A binder at this site on the HIT family protein from Ktedonosporobacter rubrisoli faced a mixed chemical problem. The target's greasy Phe22, Leu104 and Leu136 lay among histidines, asparagines and exposed backbone groups. Covering greasy surface is generally favorable, but polar groups buried along with it need partners to replace the water they lose.

Target sequence: MREKRPVDVAAYEKRVKEGSCFLCELVAGTNPHHLIYEDQSAIVFLNKYPVLYGYTLVAPREHREQATGDFTLEEYLRLQQLIYQVAEAIRQVVPTERLYILTLGSQQGNCHVHWHLAPLPPGVPYEHQQTAALDLSKGVLAVADEEMASLARSIRQAMERLRPSSSPSN

Starting minibinder, 70 residues: MTPDELIELAEQYMDPELRQQMGEKKFVMKAAGMSMDDIVQAAINALEVQIEENPDPEAEEVLEELKSLL

Predicted structure:
Amino acid sequence: MREKRPVDVAAYEKRVKEGSCFLCELVAGTNPHHLIYEDQSAIVFLNKYPVLYGYTLVAPREHREQATGDFTLEEYLRLQQLIYQVAEAIRQVVPTERLYILTLGSQQGNCHVHWHLAPLPPGVPYEHQQTAALDLSKGVLAVADEEMASLARSIRQAMERLRPSSSPSN
Amino acid sequence: MTPDELIELAEQYMDPELRQQMGEKKFVMKAAGMSMDDIVQAAINALEVQIEENPDPEAEEVLEELKSLL
Repeated sequence: MREKRPVDVAAYEKRVKEGSCFLCELVAGTNPHHLIYEDQSAIVFLNKYPVLYGYTLVAPREHREQATGDFTLEEYLRLQQLIYQVAEAIRQVVPTERLYILTLGSQQGNCHVHWHLAPLPPGVPYEHQQTAALDLSKGVLAVADEEMASLARSIRQAMERLRPSSSPSN
Repeated sequence: MTPDELIELAEQYMDPELRQQMGEKKFVMKAAGMSMDDIVQAAINALEVQIEENPDPEAEEVLEELKSLL
């Protein structure tokens, strides 16, 4: 007969407090992801365990935990401008009926604040639309690594097309 | 063991990134009013991804317990 294991709340809390931050590791280059964009303040990459095609994360490079409390207004608005630019690029590359944007922050192992950009594809029945963007019960998409790399490049290229031009052109 | 407790046990076998995603999706799924069965299924799916990449007989036993709740 198989023995059951008791839940150890103290051990769980210790792991959360002492565990490494995967976003800090990604920024340091020790946790490879499909990168879309980065600069001195932010990083943009495809979710490693996507529930939707093109599911993207945007985070400050610096480990910050409070969505507004750890930002100046100017820093926050600059990040939101980047989020807008990424969202519009995703919509050009990935078939999207609705783009869901959310950020969470909690002691449940997601302390480094980040924004989810979840592109809902066309044709999802109305009653399933929000759950399709949120729902791990349908599994994680199995997308070949080469296709993920190509997708990240396509989104980055779309961002470059959408940026205000600095040269005279049509 | 309650379903929540079994899910928390399963999370102990997941890599840090997968564990964070499970925690975020579990929270959002609960807030959206999704059933405990849906949340158990999410834990099953995540643990299967973990096991496929890193086989572990103890994690497989937890996976079977999760499936037994459905």

Nothing was measured in a lab: every structure and every effect came from computational prediction. In each round, a script made substitutions in the template, the best binder so far.

## Round 1: E24I

The E24I variant was predicted to bind less tightly than the starting design, which remained the template. Glu24, on binder helix 2, had rested against target Leu104 and hydrogen-bonded to Asn110, His114 and His116. Isoleucine's side chain cannot make such bonds, a likely cause, although the variant could not be placed reliably on the target.

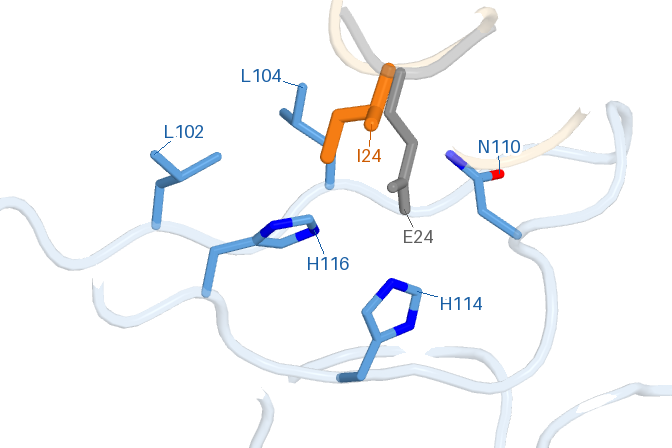
E24I near target Leu102, Leu104, Asn110, His114 and His116, with the old side chain gray, the new one orange and target residues blue. These views use one predicted model apiece and draw its polar contacts as dashes; only those that persist from model to model count as bonds in the text.

## Round 2: Q50E and K67R

Introduced together, Q50E and K67R were a predicted improvement for binding, and both entered the template. Neither position, on binder helices 3 and 4 respectively, touched the target consistently before or after, so the contacts did not explain the gain.

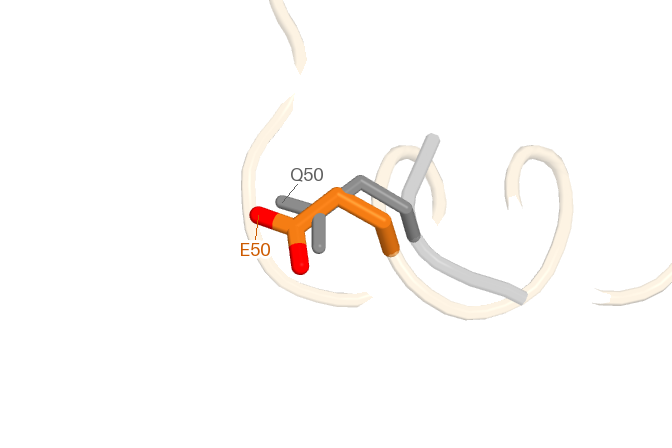
Q50E, with no target residue close enough to draw.

## Round 3: E17L, Q20V and V28P

In the variant with E17L, Q20V and V28P, modelled recognition was far poorer than in the template. On binder helix 2, Glu17 had hydrogen-bonded to target His33, Gln20 had touched target Phe22, and Val28 had met target Leu134. No reliable binding arrangement emerged. Losing the hydrogen bond or distorting the helix with proline could each have contributed.

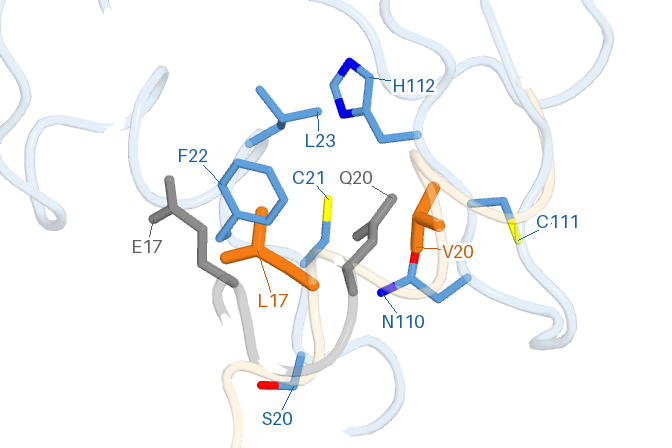
E17L and Q20V, laid onto the earlier design's pose, near target Phe22 and Asn110.

## Round 4: D15A, Q41M and A42T

Following D15A, Q41M and A42T, binding was expected to be far worse. The binder's loop residue Asp15 had hydrogen-bonded to target Tyr49, while Gln41 and Ala42 on helix 3 lay against target Ser137 and Leu136. Alanine removed a hydrogen-bonding group and threonine added bulk, but the variant's placement was uncertain and the causes inseparable.

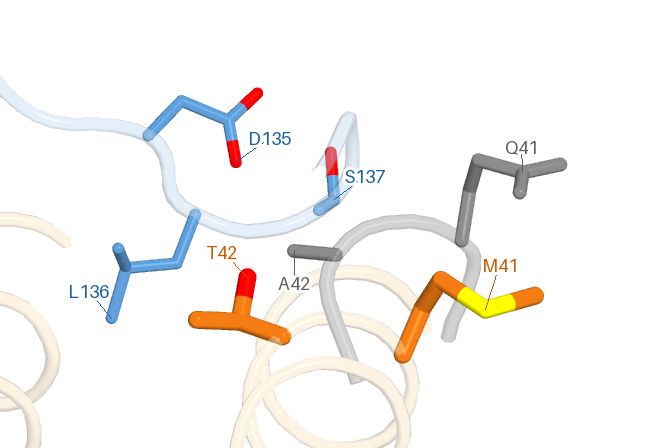
A42T and Q41M near target Asp135, Leu136 and Ser137.

## Round 5: E17G and E24D

The variant carrying E17G and E24D was predicted to bind far less tightly, with no dependable position on the target. Glycine removed a side chain that had nestled among target Phe22, His33, Lys48 and Tyr49, and may have loosened helix 2. Aspartate preserved binder Glu24's charge but perhaps fell short of target His114 and His116.

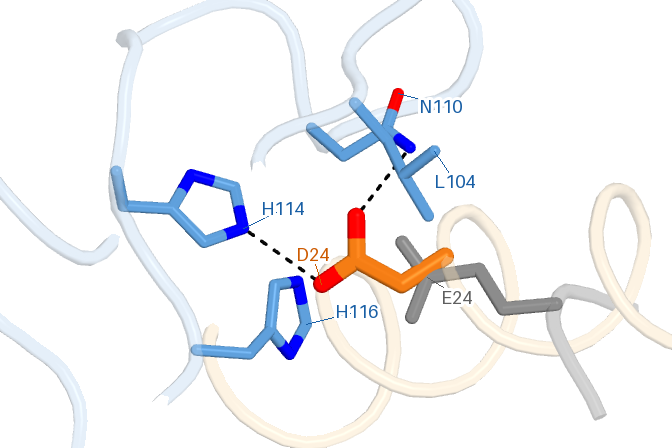
E24D near target Leu104, Asn110, His114 and His116.

## Round 6: D15V

On its own, D15V was a large setback for computed binding. Valine could not replace the hydrogen bond from binder Asp15 to target Tyr49, and the complex became uncertain. Aspartate often stabilizes the start of a helix, so the binder's local shape may also have suffered.

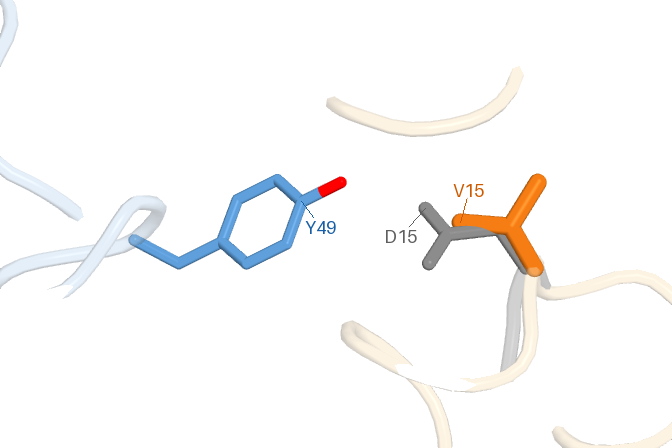
D15V, laid onto the earlier design's pose, beside target Tyr49.

## Round 7: K25S

In the K25S variant, predicted recognition was greatly improved, and it became the template. Lys25 on binder helix 2 had touched target Val51, Leu134 and Leu136 and hydrogen-bonded to Tyr55. Serine instead bonded to the backbone of target Leu134 and Leu136, while binder Met22 gained contact with Leu136 and binder Ala42 with Ser137. The short side chain probably let the surfaces settle closer while satisfying backbone polar groups.

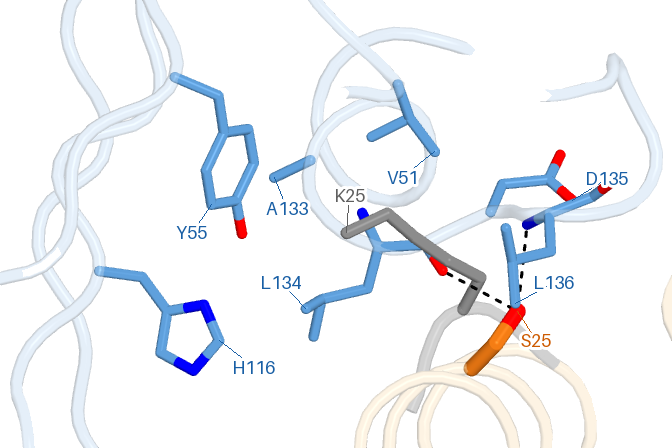
K25S near target Val51, Tyr55, Leu134 and Leu136.

## Round 8: L18H and N45Q

After L18H and N45Q, the target was expected to be bound far worse. Binder His18 still touched target Tyr49, though with a more polar side chain. On helix 3, Gln45 lay against target Lys138 and Gly139 but lacked Asn45's bonds to the backbone of Leu136 and Ser137. One extra methylene may have misplaced the amide, although L18H could share the blame.

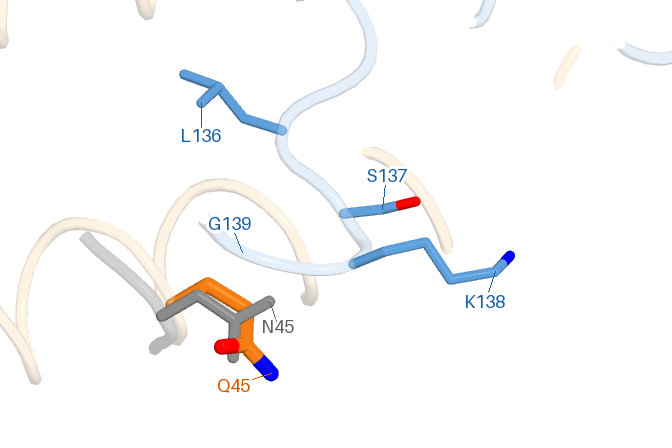
N45Q near target Leu136, Ser137, Lys138 and Gly139.

## Round 9: Q12S, Q20A and N54D

The variant with Q12S, Q20A and N54D was predicted to bind more tightly, and all three were carried forward. On binder helix 1, Gln12 had only grazed the target, whereas Ser12 met target Tyr12 and hydrogen-bonded to Arg15. Binder Ala20 gave up glutamine's bonds to target Asn110 and His114 but still touched Asn110, which now bonded to binder Glu24. Either rearrangement might have helped; the binder's loop position 54 had no lasting contact before or after.

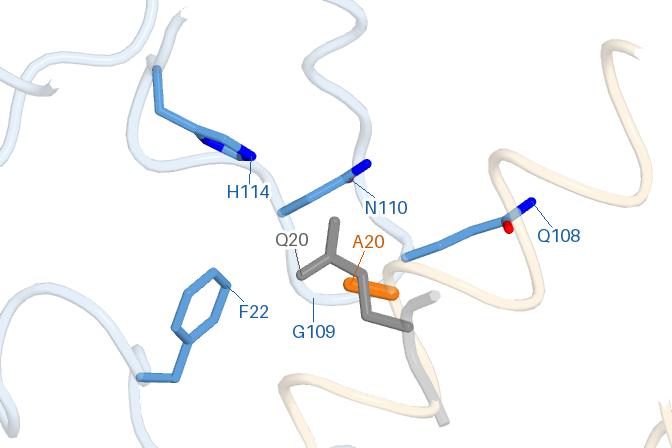
Q20A near target Phe22, Asn110 and His114.

## Round 10: E17Q, R19I and S25T

Together, E17Q, R19I and S25T on helix 2 were a large predicted setback. Binder Gln17 bonded to target Asn47 instead of His33, and binder Thr25 kept the backbone bond to Leu134 but not Leu136. The bond from binder Asp15 to target Tyr49 also disappeared. These losses apparently outweighed new packing, including binder Ile19 against target Val16.

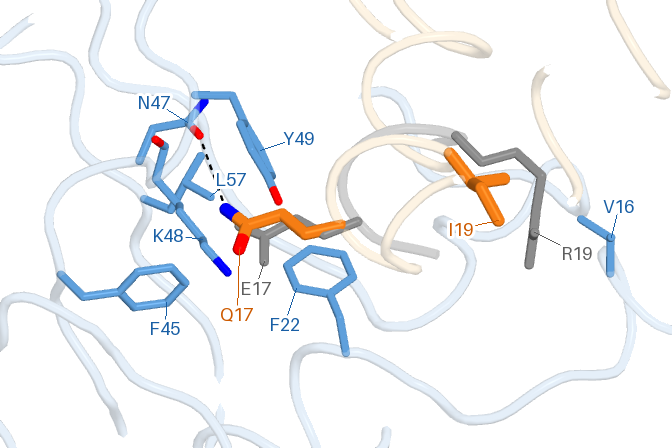
E17Q and R19I near target Val16, Phe22, Asn47 and Tyr49.

## Round 11: S12Q, A20L and S25F

With S12Q, A20L and S25F, modelled recognition was far poorer. Binder Gln12 lost serine's bond to target Arg15, Leu20 reached target Phe22 and His114, and Phe25 covered target Leu134 through Leu136 without the backbone bonds. The binder shifted, plausibly to accommodate the larger side chains.

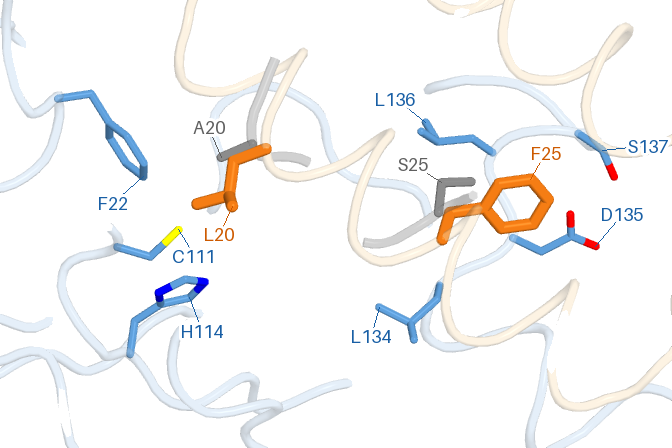
S25F and A20L near target Phe22, His114, Leu134 and Leu136.

## Round 12: A20L and Q41A

Following A20L and Q41A, binding was expected to be far weaker than the template's. Binder Ala41 retained contact with target Ser137, but Leu20 touched target Phe22 in place of Asn110, and binder Glu24 lost its Asn110 bond. Leucine may have disturbed this polar patch, though its effect was not isolated.

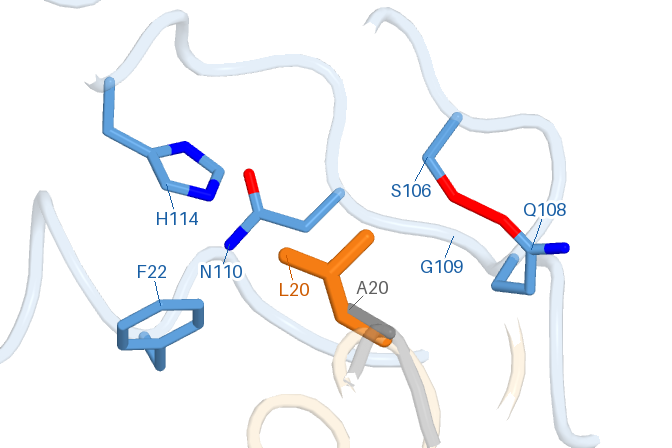
A20L near target Phe22, Asn110 and His114.

## Round 13: A20K

The A20K variant was predicted to bind less tightly. Binder Lys20 kept alanine's contact with target Asn110 and added Phe22 and His114. Touching more residues evidently did not suffice, perhaps because a long, charged side chain was costly to accommodate there.

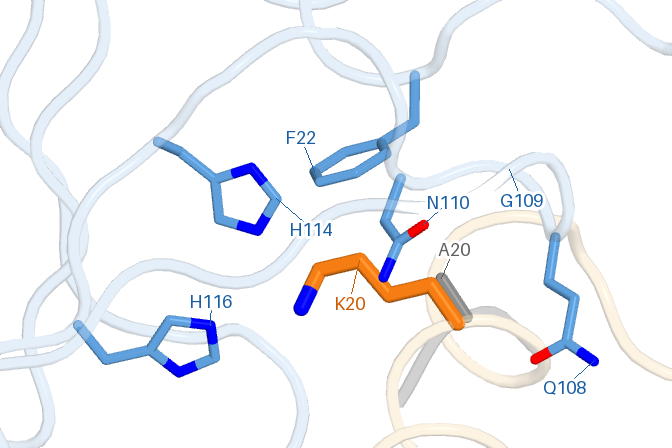
A20K near target Phe22, Asn110, His114 and His116.

## Round 14: L9F, A20S and E58I

Introduced into the template, L9F, A20S and E58I were a setback for computed binding. Phe9 on binder helix 1 reached target Pro6, while Ile58 on helix 4 lost a faint contact with target Arg5. Binder Ser20 hydrogen-bonded to target Asn110 as binder Glu24 let go of it, suggesting competition for one partner, though any of the substitutions could have mattered.

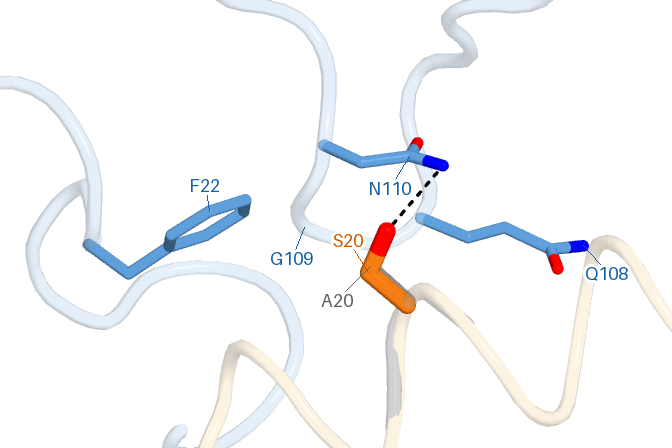
A20S near target Phe22, Gln108, Gly109 and Asn110.

## Round 15: E5L, A46L and E53D

In the variant with E5L, A46L and E53D, predicted recognition was poorer. Binder positions 5 and 53 had little or no target contact either way. Leu46 on helix 3 pressed against target Leu136, but binder Met22, Ala42 and Val49 lost contacts with target Leu136, Ser137 and Val140, respectively. The added bulk may have propped the surfaces apart.

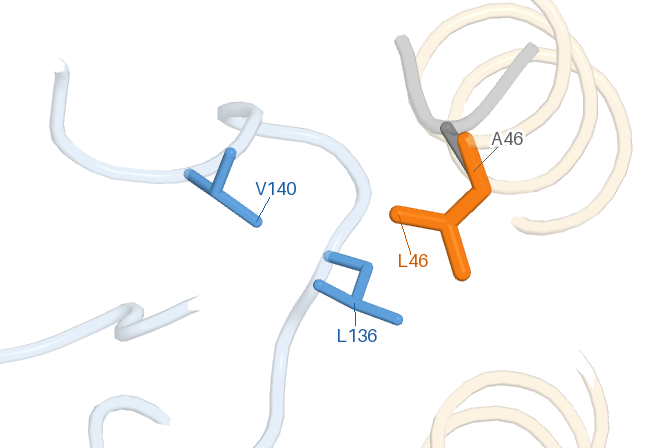
A46L near target Leu136 and Val140.

## Round 16: Q21V

After Q21V, the target was expected to be bound less well. Gln21 on binder helix 2 had hydrogen-bonded to target Asn47 and the backbone of Tyr49. Valine offered only packing against target Tyr49 and Leu136, which apparently did not repay the lost bonds.

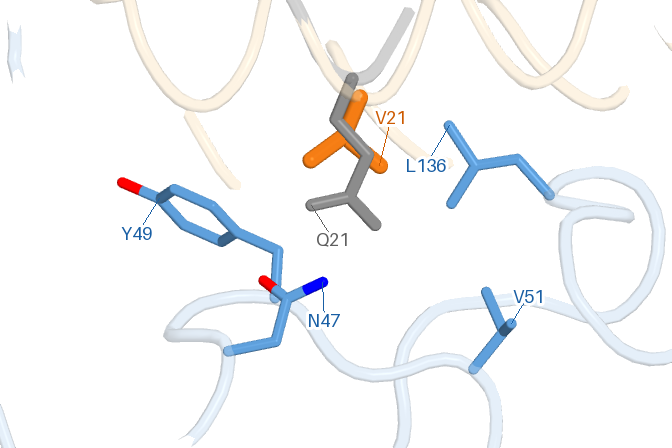
Q21V near target Asn47, Tyr49, Val51 and Leu136.

## Round 17: E5V, M34W and E58Y

The variant carrying E5V, M34W and E58Y was predicted to bind far less tightly. In a binder loop, Trp34 rested against target Thr131 and Asp135, which methionine had only brushed. Binder Val5 made no stable contact, and Tyr58 merely grazed target Arg5. These contacts left the large decline unexplained.

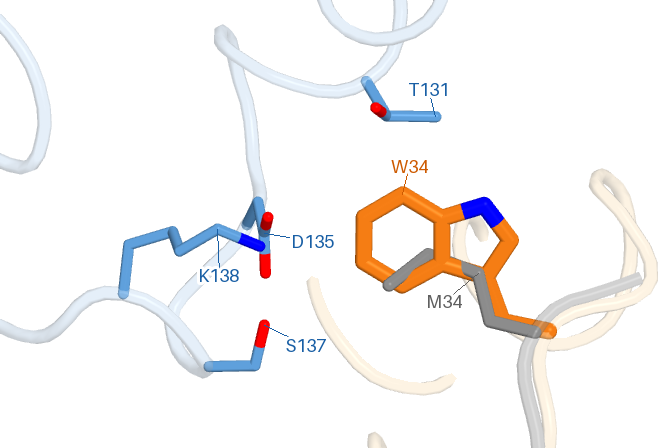
M34W near target Thr131, Asp135, Ser137 and Lys138.

## The resulting design

The best design was the template from round 9, carrying Q12S, Q20A, K25S, Q50E, N54D and K67R. It was predicted to bind far better than the start, with a confidently modelled interface.

Final sequence: MTPDELIELAESYMDPELRAQMGESKFVMKAAGMSMDDIVQAAINALEVEIEEDPDPEAEEVLEELRSLL

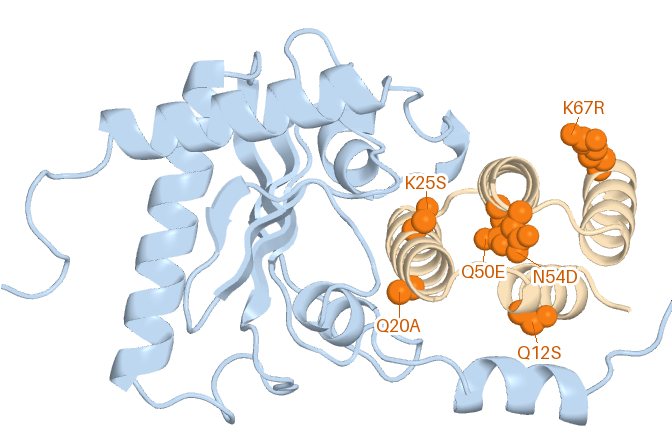
The final complex, with the target pale blue, the binder pale orange and side chains that differ from the start as orange spheres.

The predictions favored precisely sized polar side chains on and beside binder helix 2. Single substitutions supported a small serine at 25 for the backbone of target Leu134 and Leu136, aspartate at 15 for target Tyr49, glutamine at 21 for target Asn47 and Tyr49, and glutamate at 24 for the patch around target Asn110. Alanine fared best at binder position 20. Combined substitutions gave less direct support to binder Ser12, Glu17 and Asn45, which bonded respectively to target Arg15, His33 and the backbone of Leu136 and Ser137. Around these, binder Leu18, Met22, Phe27, Val28, Ala42 and Val49 supplied nonpolar packing.

The predictions argued against trading those hydrogen bonds for greasy contacts or placing long side chains at binder positions 20 and 25. More tentatively, they disfavored extra bulk on helix 3 facing target Leu136, and glycine or proline within helix 2.